Scientist: What surface does this minibinder cover on its target, the gammaproteobacterial 3-hydroxyacyl-[acyl-carrier-protein] dehydratase FabZ? Here are the sequences.

Target: MSQFNQNNKQIDVMGIRKILPHRYPFALLDKIVDWSVEDRTIVAQKNVTINEDFFNGHFPDFPVMPGVLIVEAMAQATAILGELMAETLFAHVVEKAGGGRRTFMLAGIDKVRVKRPVVPGDVLVIESRMVKQKNIICTAESVAKVDGQIVCSAELMAAYKDY

Starting binder: GDEELEEYLEEAARAMLELYERARESLRALLKLNAEYSGTKVFKELVRRRRKDIRWIYEEYRSLREALRRVRERRRRS

Predicted structure:
């Protein structure tokens, strides 16, 4: 049985820690706002604050979140979606592996467009959708928004590793 | 059967090799950009993670190729 209820679609940081092994300073997501296995979608949130490690030296007079880290946050949201889908849609495979985990592995990033700077005080809302799966390879489309405006978009490719 | 398994392994291996090549290209771009951002802990961890992922992808590709070789050999002998 999935440990995440479709009727309560928010997942806090402690729930994220159960899904992803990422910890400080690489744990970038603050919460999951919404998700749907049927629609293959997830909405995640990162509050961008002045105390972030990556503002040290980038840039002293103009703090801007590096685009590669925006994409990494998008990848972490997509990985959570992949885990939720695997846990729900492939329960047979999970049970056969002794209740273990599949490792969802980001392997490719393509079509990256960074459109606007992201600064302290912004709330980054990340939307990802799995658009294709062939064999063990998944492809997702992901966008990051601030105040409803797209600031970054990318195509993400990932694979599952069986135990 | 073996015919279906061979087709599956061929497709999986091809997809994994393509993924490996794209991951390497992404890392090269990241490393060029990283020259300006080196010094943060999260950025150093990002680079380390991407290298580890690329190694895993290549190892998975090799495993698929070995499985494919064995299936093809078995089919030649039947």
């Amino acid at each position: 049985m999935s440990q995440f209820n479709q009727n309560n679609k928010q997942i806090d940081v402690m729930g994220i820690r159960k899904i992803l092994p990422h910890r400080y300073p690489f744990a970038l997501l603050d919460k999951i706002v919404d998700w749907s296995v049927e629609d293959r979608t997830i909405v995640a949130q990162k509050n961008v604050t002045i105390n972030e490690d990556f503002f040290n030296g980038h840039f002293p007079d103009f703090p801007v979140m590096p685009g590669v880290l925006i994409v990494e946050a998008m990848a972490q949201a997509t990985a959570i979606l992949g885990e939720l889908m695997a846990e729900t849609l492939f329960a047979h495979v999970v049970e056969k592996a002794g209740g273990g985990r599949r490792t969802f592995m980001l392997a490719g990033i393509d079509k990256v467009r960074v459109k606007r700077p992201v600064v302290p005080g912004d709330v980054l809302v990340i939307e990802s959708r799995m658009v294709k799966q062939k064999n063990i390879i998944c492809t997702a489309e992901s966008v990051a928004k601030v105040d409803g405006q797209i600031v970054c978009s990318a195509e993400l490719m990932a694979a599952y590793k069986d135990y | 059967g073996d015919e279906e398994l061979e087709e599956y392994l061929e497709e999986a291996a091809r997809a994994m090799l393509e993924l490996y090549e794209r991951a390497r290209e992404s890392l090269r771009a990241l490393l060029k950009l990283n020259a300006e951002y080196s010094g943060t802990k999260v950025f150093k961890e990002l680079v380390r993670r991407r290298r580890k992922d690329i190694r895993w992808i290549y190892e998975e590709y090799r495993s698929l190729r070995e499985a494919l070789r064995r299936v093809r050999e078995r089919r030649r002998r039947s």

Colleague: The site spans helices, strands and loops, though the starting binder has no reliable placement on it. All structures and outcomes here are computed, with each prediction scored at the interface.

Scientist: What does the first trial give, with Ser26 to Val in the binder's first helix and Arg50 to Asn in its second?

Colleague: The score is essentially unchanged, so the start remains the baseline. Neither version docks convincingly, leaving no contacts to compare.

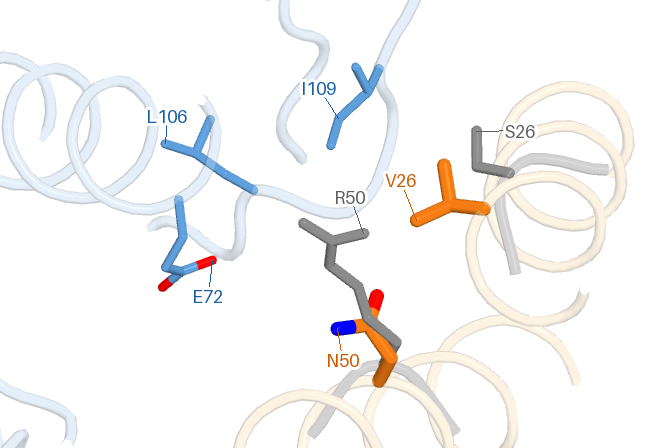
Ser26 to Val and Arg50 to Asn near target Glu72, Leu106 and Ile109, with old side chains gray, new ones orange and target residues blue. Here and below, any dashes link polar atoms that lie close in one sampled model; some don't hold up in repeat predictions, and the text doesn't count them.

Scientist: And Arg49 to Lys, in the second helix?

Colleague: That is superior by the score and becomes the baseline. The binder now has a credible placement, with Lys49 against the target's His22 and Phe26. Its slimmer tip may fit these rings better than arginine's broad one.

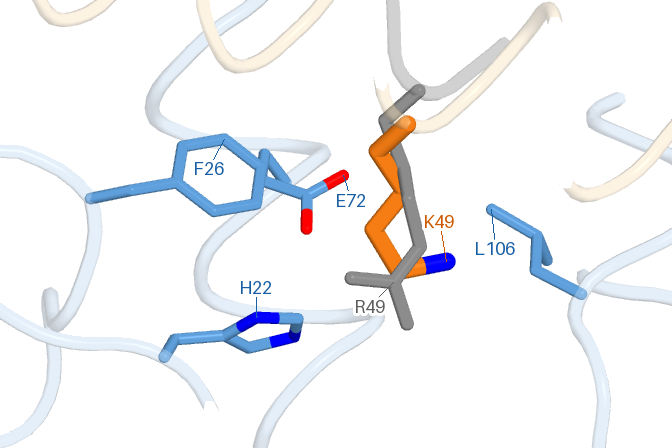
Arg49 to Lys, with target His22, Phe26, Glu72 and Leu106.

Scientist: What about Arg22 to Ile, in the first helix?

Colleague: It scores as inferior and is dropped. Arg22 forms a salt bridge with target Asp110, which uncharged isoleucine cannot make. That loss may be why the placement becomes uncertain.

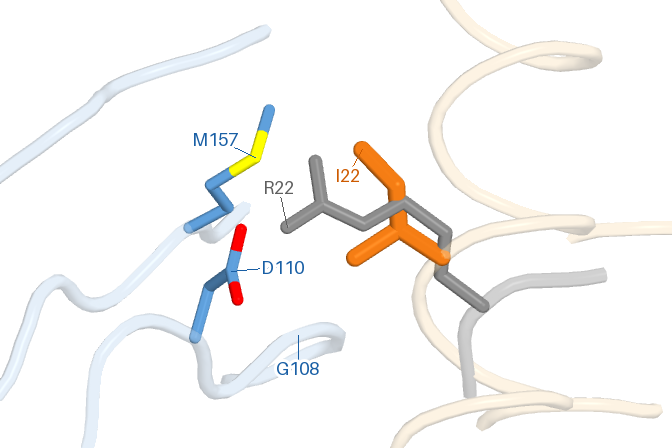
Arg22 to Ile, with target Gly108, Asp110 and Met157.

Scientist: How does Leu46 to Glu fare, in the second helix?

Colleague: It is far inferior by the score. Leucine rests on the target's Phe26, Val68 and Glu72, while the mutant has no dependable position. A carboxylate probably suits neither the greasy neighbors nor the acidic one.

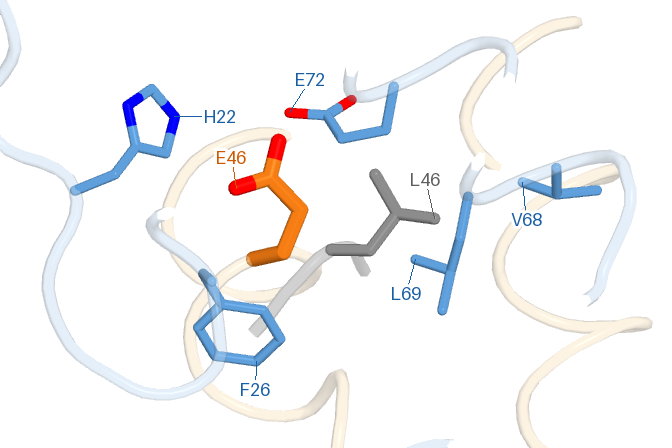
Leu46 to Glu, with target Phe26, Val68, Leu69 and Glu72.

Scientist: Suppose we pair Glu11 to Trp with Lys41 to Arg, one in each helix?

Colleague: The pair scores as far inferior, and the docking becomes unreliable. In the baseline, Glu11 grazes target Lys134 and Asn135, while Lys41 lies on target Pro25 and hydrogen-bonds through its backbone to Asp53. This trial cannot separate the two effects.

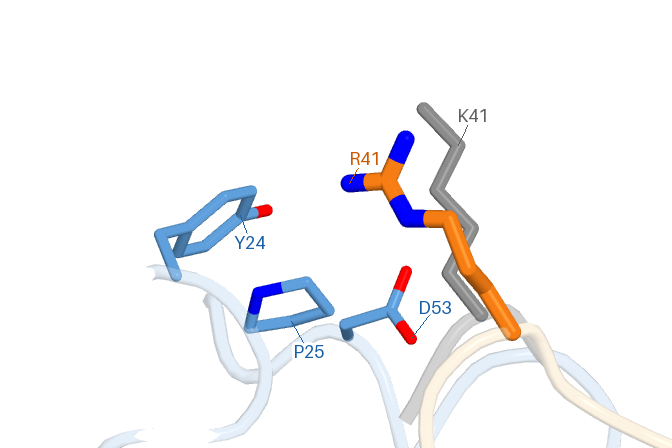
Lys41 to Arg, with target Tyr24, Pro25 and Asp53.

Scientist: What happens with Arg50 to Gln?

Colleague: The result is inferior by the score, with no trustworthy placement. Arg50 only brushes target Glu72, Leu106 and Ile109, but its charge may complement Glu72. The earlier asparagine, in a design already undocked, could not test that idea.

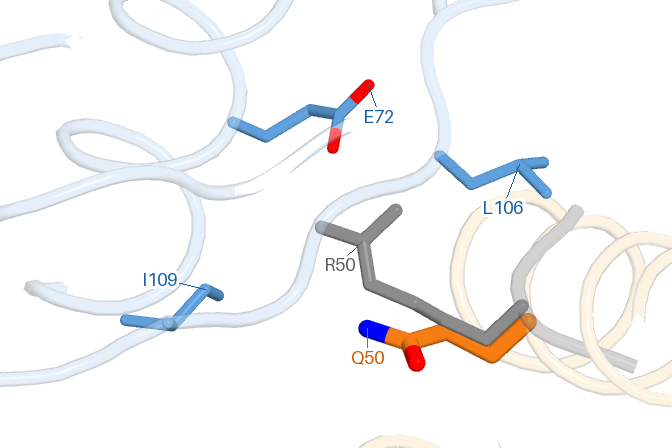
Arg50 to Gln, with target Glu72, Leu106 and Ile109.

Scientist: And Glu11 to Trp alone?

Colleague: Far inferior by the score. This mutation suffices to unsettle the docking, so the effect of Lys41 to Arg remains unknown. Despite its light contact, glutamate may matter for its charge near target Lys134, or tryptophan may be too bulky.

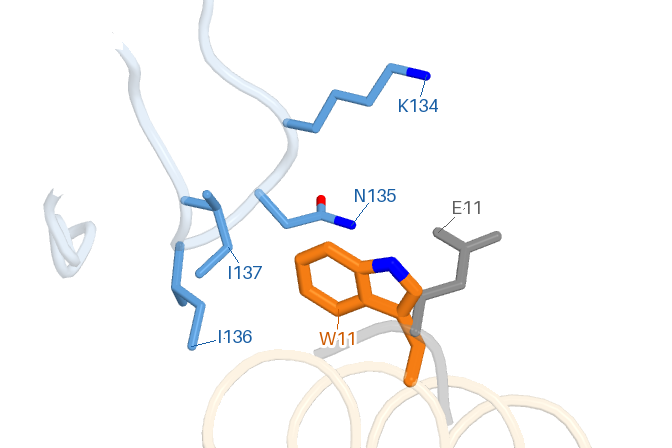
Glu11 to Trp, with target Lys134, Asn135, Ile136 and Ile137.

Scientist: What about Ala23 to Ser in the first helix, with Glu60 to Asp in the second?

Colleague: The score rates that far inferior, and the binder's position turns doubtful. Ala23 sits lightly against target Ala107, and Glu60 forms a salt bridge with target Lys161. Aspartate may fall short, or serine may be too polar; both are also poorer helix formers.

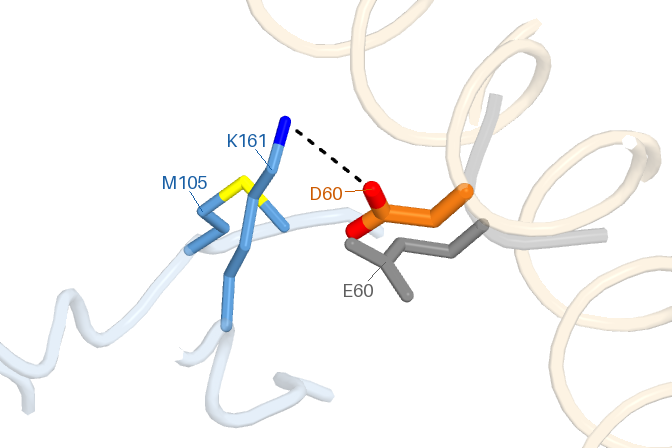
Glu60 to Asp, with target Met105 and Lys161.

Scientist: How do Met16 to Ile and Tyr37 to Thr do, both in the first helix?

Colleague: They score about level, so the baseline stays. Isoleucine keeps methionine's contact with target Ile136. Threonine loses tyrosine's hydrogen bond to target His58 and its packing there and on Pro66. Among other shifts, binder Phe43 settles on target Pro66 and Val68, perhaps compensating.

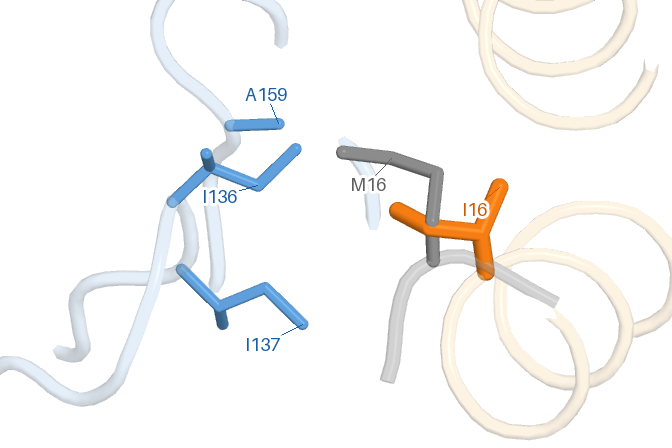
Met16 to Ile, with target Ile136, Ile137 and Ala159.

Scientist: And Glu45 to Met with Leu46 to Met, in the second helix?

Colleague: The score shows no real difference, and neither is kept. Both retain their contacts, with Met45 adding target Pro25 and Met46 adding target Leu69, while binder Lys49 loses target His22. Position 46 seems to tolerate another flexible hydrophobic residue.

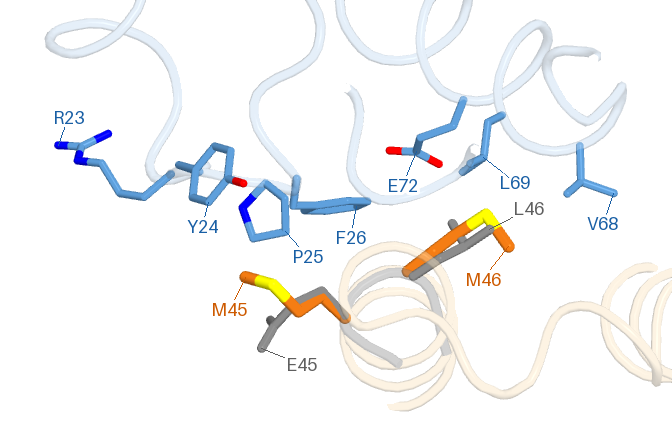
Glu45 to Met and Leu46 to Met, with target Pro25, Phe26, Val68, Leu69 and Glu72.

Scientist: What comes of Ala12 to Ser with Leu19 to Met, in the first helix?

Colleague: This design is superior by the score, and both mutations enter the baseline. Ser12, like alanine, just skims target Asn135. Met19 keeps leucine's contacts with target Ala107, Ile137 and Met157, and extends to Ala158 and Ala159. Its reach across these strands is a plausible cause, though it is not isolated.

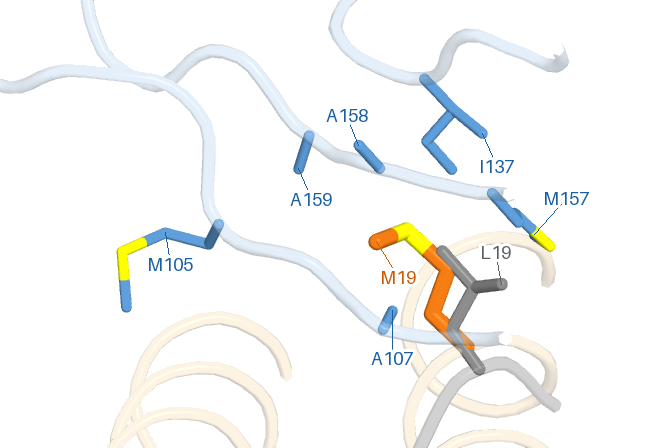
Leu19 to Met, with target Ala107, Ile137, Met157, Ala158 and Ala159.

Scientist: How about Arg22 to Lys, with Thr40 to Ser in the loop between the helices?

Colleague: By the score the pair is superior, and both carry forward. Lysine preserves the salt bridge to target Asp110 and the packing on Met157. Serine keeps threonine's contact with target Phe54 and adds a hydrogen bond to Asp53. That bond may help, but either mutation could be responsible.

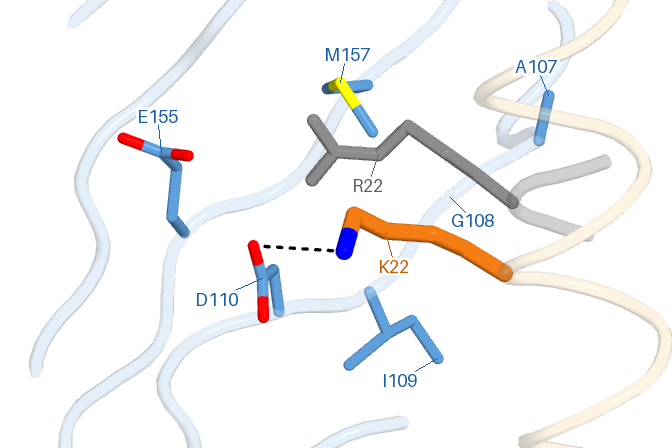
Arg22 to Lys, with target Gly108, Asp110 and Met157.

Scientist: And Val42 to Tyr with Glu45 to Leu, in the second helix?

Colleague: That scores as far inferior, with no convincing docking. Val42 nestles among target Pro25, Asp53, Phe54 and Leu69, its backbone bonded to Asp53, while Glu45 lies on target Pro25 and Phe26. Tyrosine overfilling the niche is my suspicion, since position 45 has already tolerated methionine.

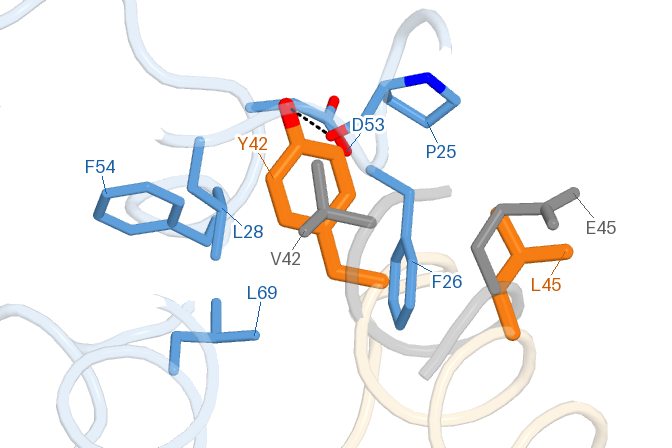
Val42 to Tyr and Glu45 to Leu, with target Pro25, Phe26, Asp53, Phe54 and Leu69.

Scientist: What does Ser26 to Phe give?

Colleague: A design superior by the score, which becomes the baseline. Serine hardly reaches target Ile109, whereas the ring packs against Val68, Val71 and Ile109, apparently filling a hydrophobic hollow. Binder Arg50 also gains a hydrogen bond to the backbone of target Leu106. The earlier valine is smaller and came in an undocked design.

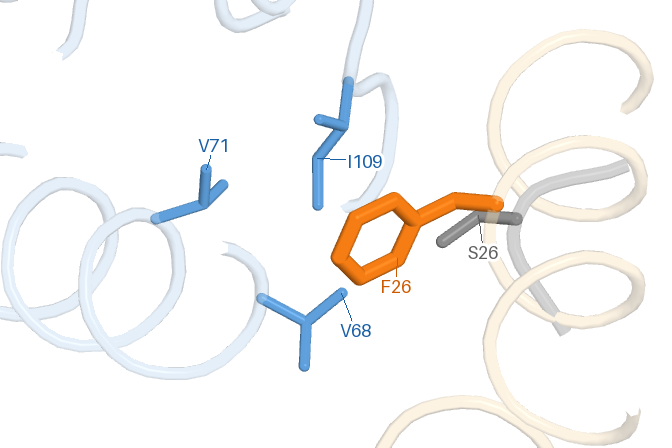
Ser26 to Phe, with target Val68, Val71 and Ile109.

Scientist: Then Tyr8 to Phe in the first helix, with Glu45 to Ala?

Colleague: It is roughly a tie by the score, so the baseline holds. Phe8 keeps target Asn135 and adds Ile136, while Ala45 keeps target Phe26 but loses Pro25. Binder Trp56 also loses target Lys161. These changes may offset each other.

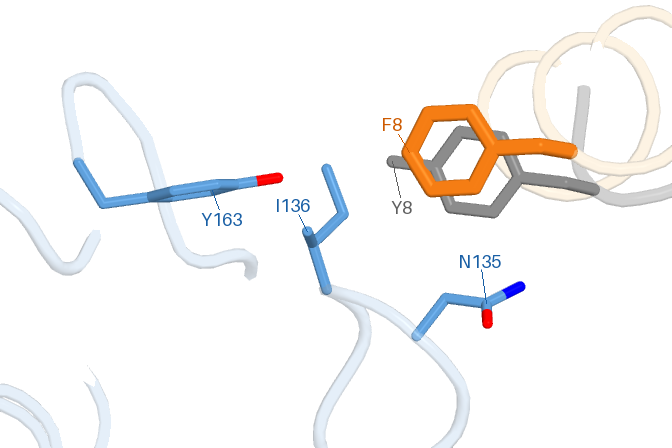
Tyr8 to Phe, with target Asn135, Ile136 and Tyr163.

Scientist: What about Met19 to Val with Glu45 to Phe?

Colleague: The score ranks it inferior. Valine retains target Ala107 and Met157 but loses Gly108 and Ala158, and binder Ala15, Glu18 and Ala23 lose packing too. Phe45 touches the same residues as glutamate. Shortening position 19 seems the likelier cause, though the pairing leaves that open.

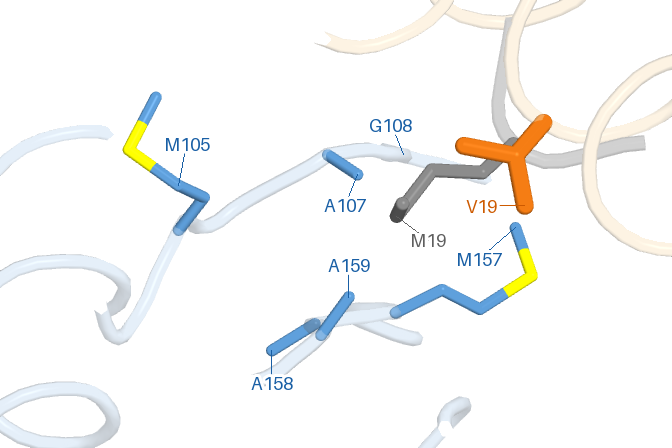
Met19 to Val, with target Ala107, Gly108, Met157 and Ala158.

Scientist: And Leu30 to Ala in the first helix, with Val42 to Thr?

Colleague: They are about even by the score and are not adopted. Alanine gives up most of leucine's contact with target Val68. Threonine, similar in shape to valine, stays on target Phe54 and Leu69 and adds hydrogen bonds to Asp53 and the Pro25 backbone, possibly balancing that loss.

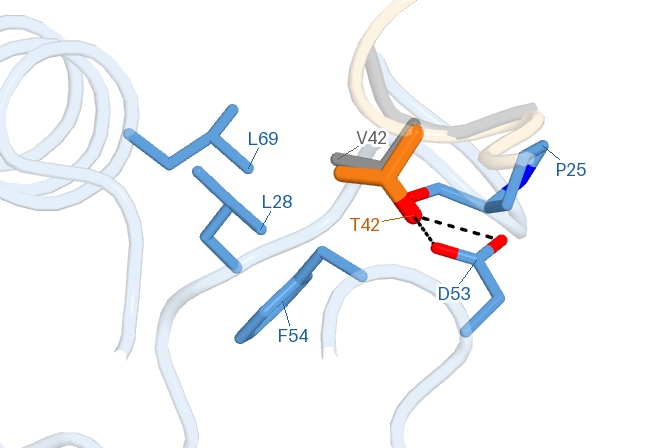
Val42 to Thr, with target Pro25, Asp53, Phe54 and Leu69.

Scientist: How does Tyr37 to Arg fare?

Colleague: It is inferior by the score. Arginine hydrogen-bonds to target His58 but loses tyrosine's packing on Pro66. Binder Glu36 also loses its packing and backbone bond with His58. Since the threonine design scored level without touching Pro66, this disturbance of a neighbor may matter more.

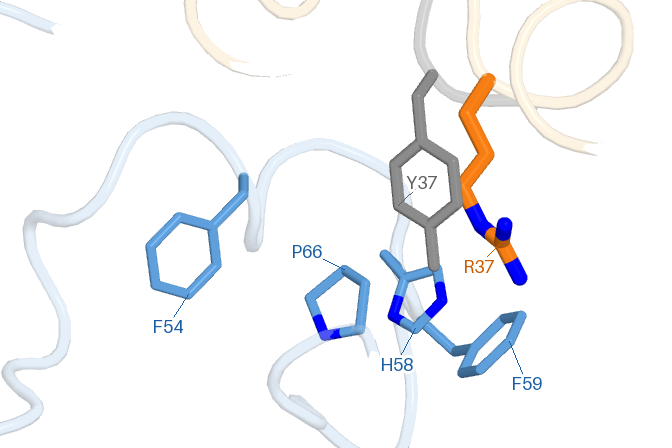
Tyr37 to Arg, with target Phe54, His58, Phe59 and Pro66.

Scientist: Which design is best overall?

Colleague: The one carrying Ala12 to Ser, Leu19 to Met, Arg22 to Lys, Ser26 to Phe, Thr40 to Ser and Arg49 to Lys. It is far superior to the start by the score, with a confidently predicted interface.

Final binder: GDEELEEYLEESARAMLEMYEKAREFLRALLKLNAEYSGSKVFKELVRKRRKDIRWIYEEYRSLREALRRVRERRRRS

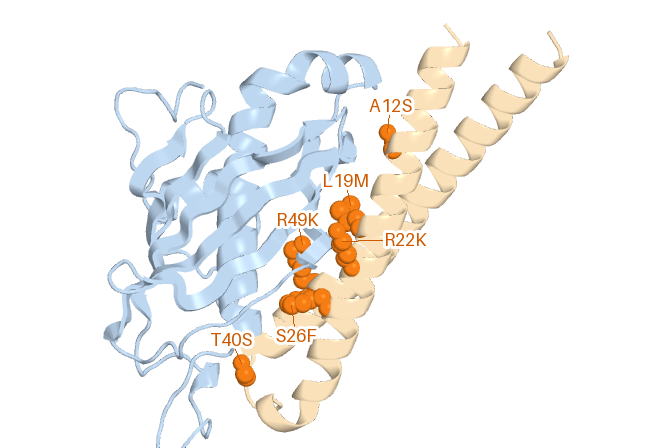
The whole final complex, with the target pale blue, the binder pale orange and side chains that differ from the start as orange spheres.

Scientist: So what does this target want from a binder?

Colleague: The predictions favor a hydrophobic center: binder Met19 across the strands, Phe26 against target Val68, Val71 and Ile109, and leucine or methionine at 46. They also favor complementary charges around it, with binder Glu11, Lys22, Arg50 and Glu60 pairing with target Lys134, Asp110, Glu72 and Lys161, respectively. Binder Lys49 suits the target's His22 and Phe26, Tyr37 suits its His58, and compact residues at 40 and 42 suit the area around its Asp53. Position 45 looks more permissive.

They disfavor acid at 46, tryptophan at 11, arginine at 37 and losing the positive charge at 22 or 50. With less certainty, because those mutations came in pairs, they also argue against bulk at 42 and shorter side chains at 19 or 60.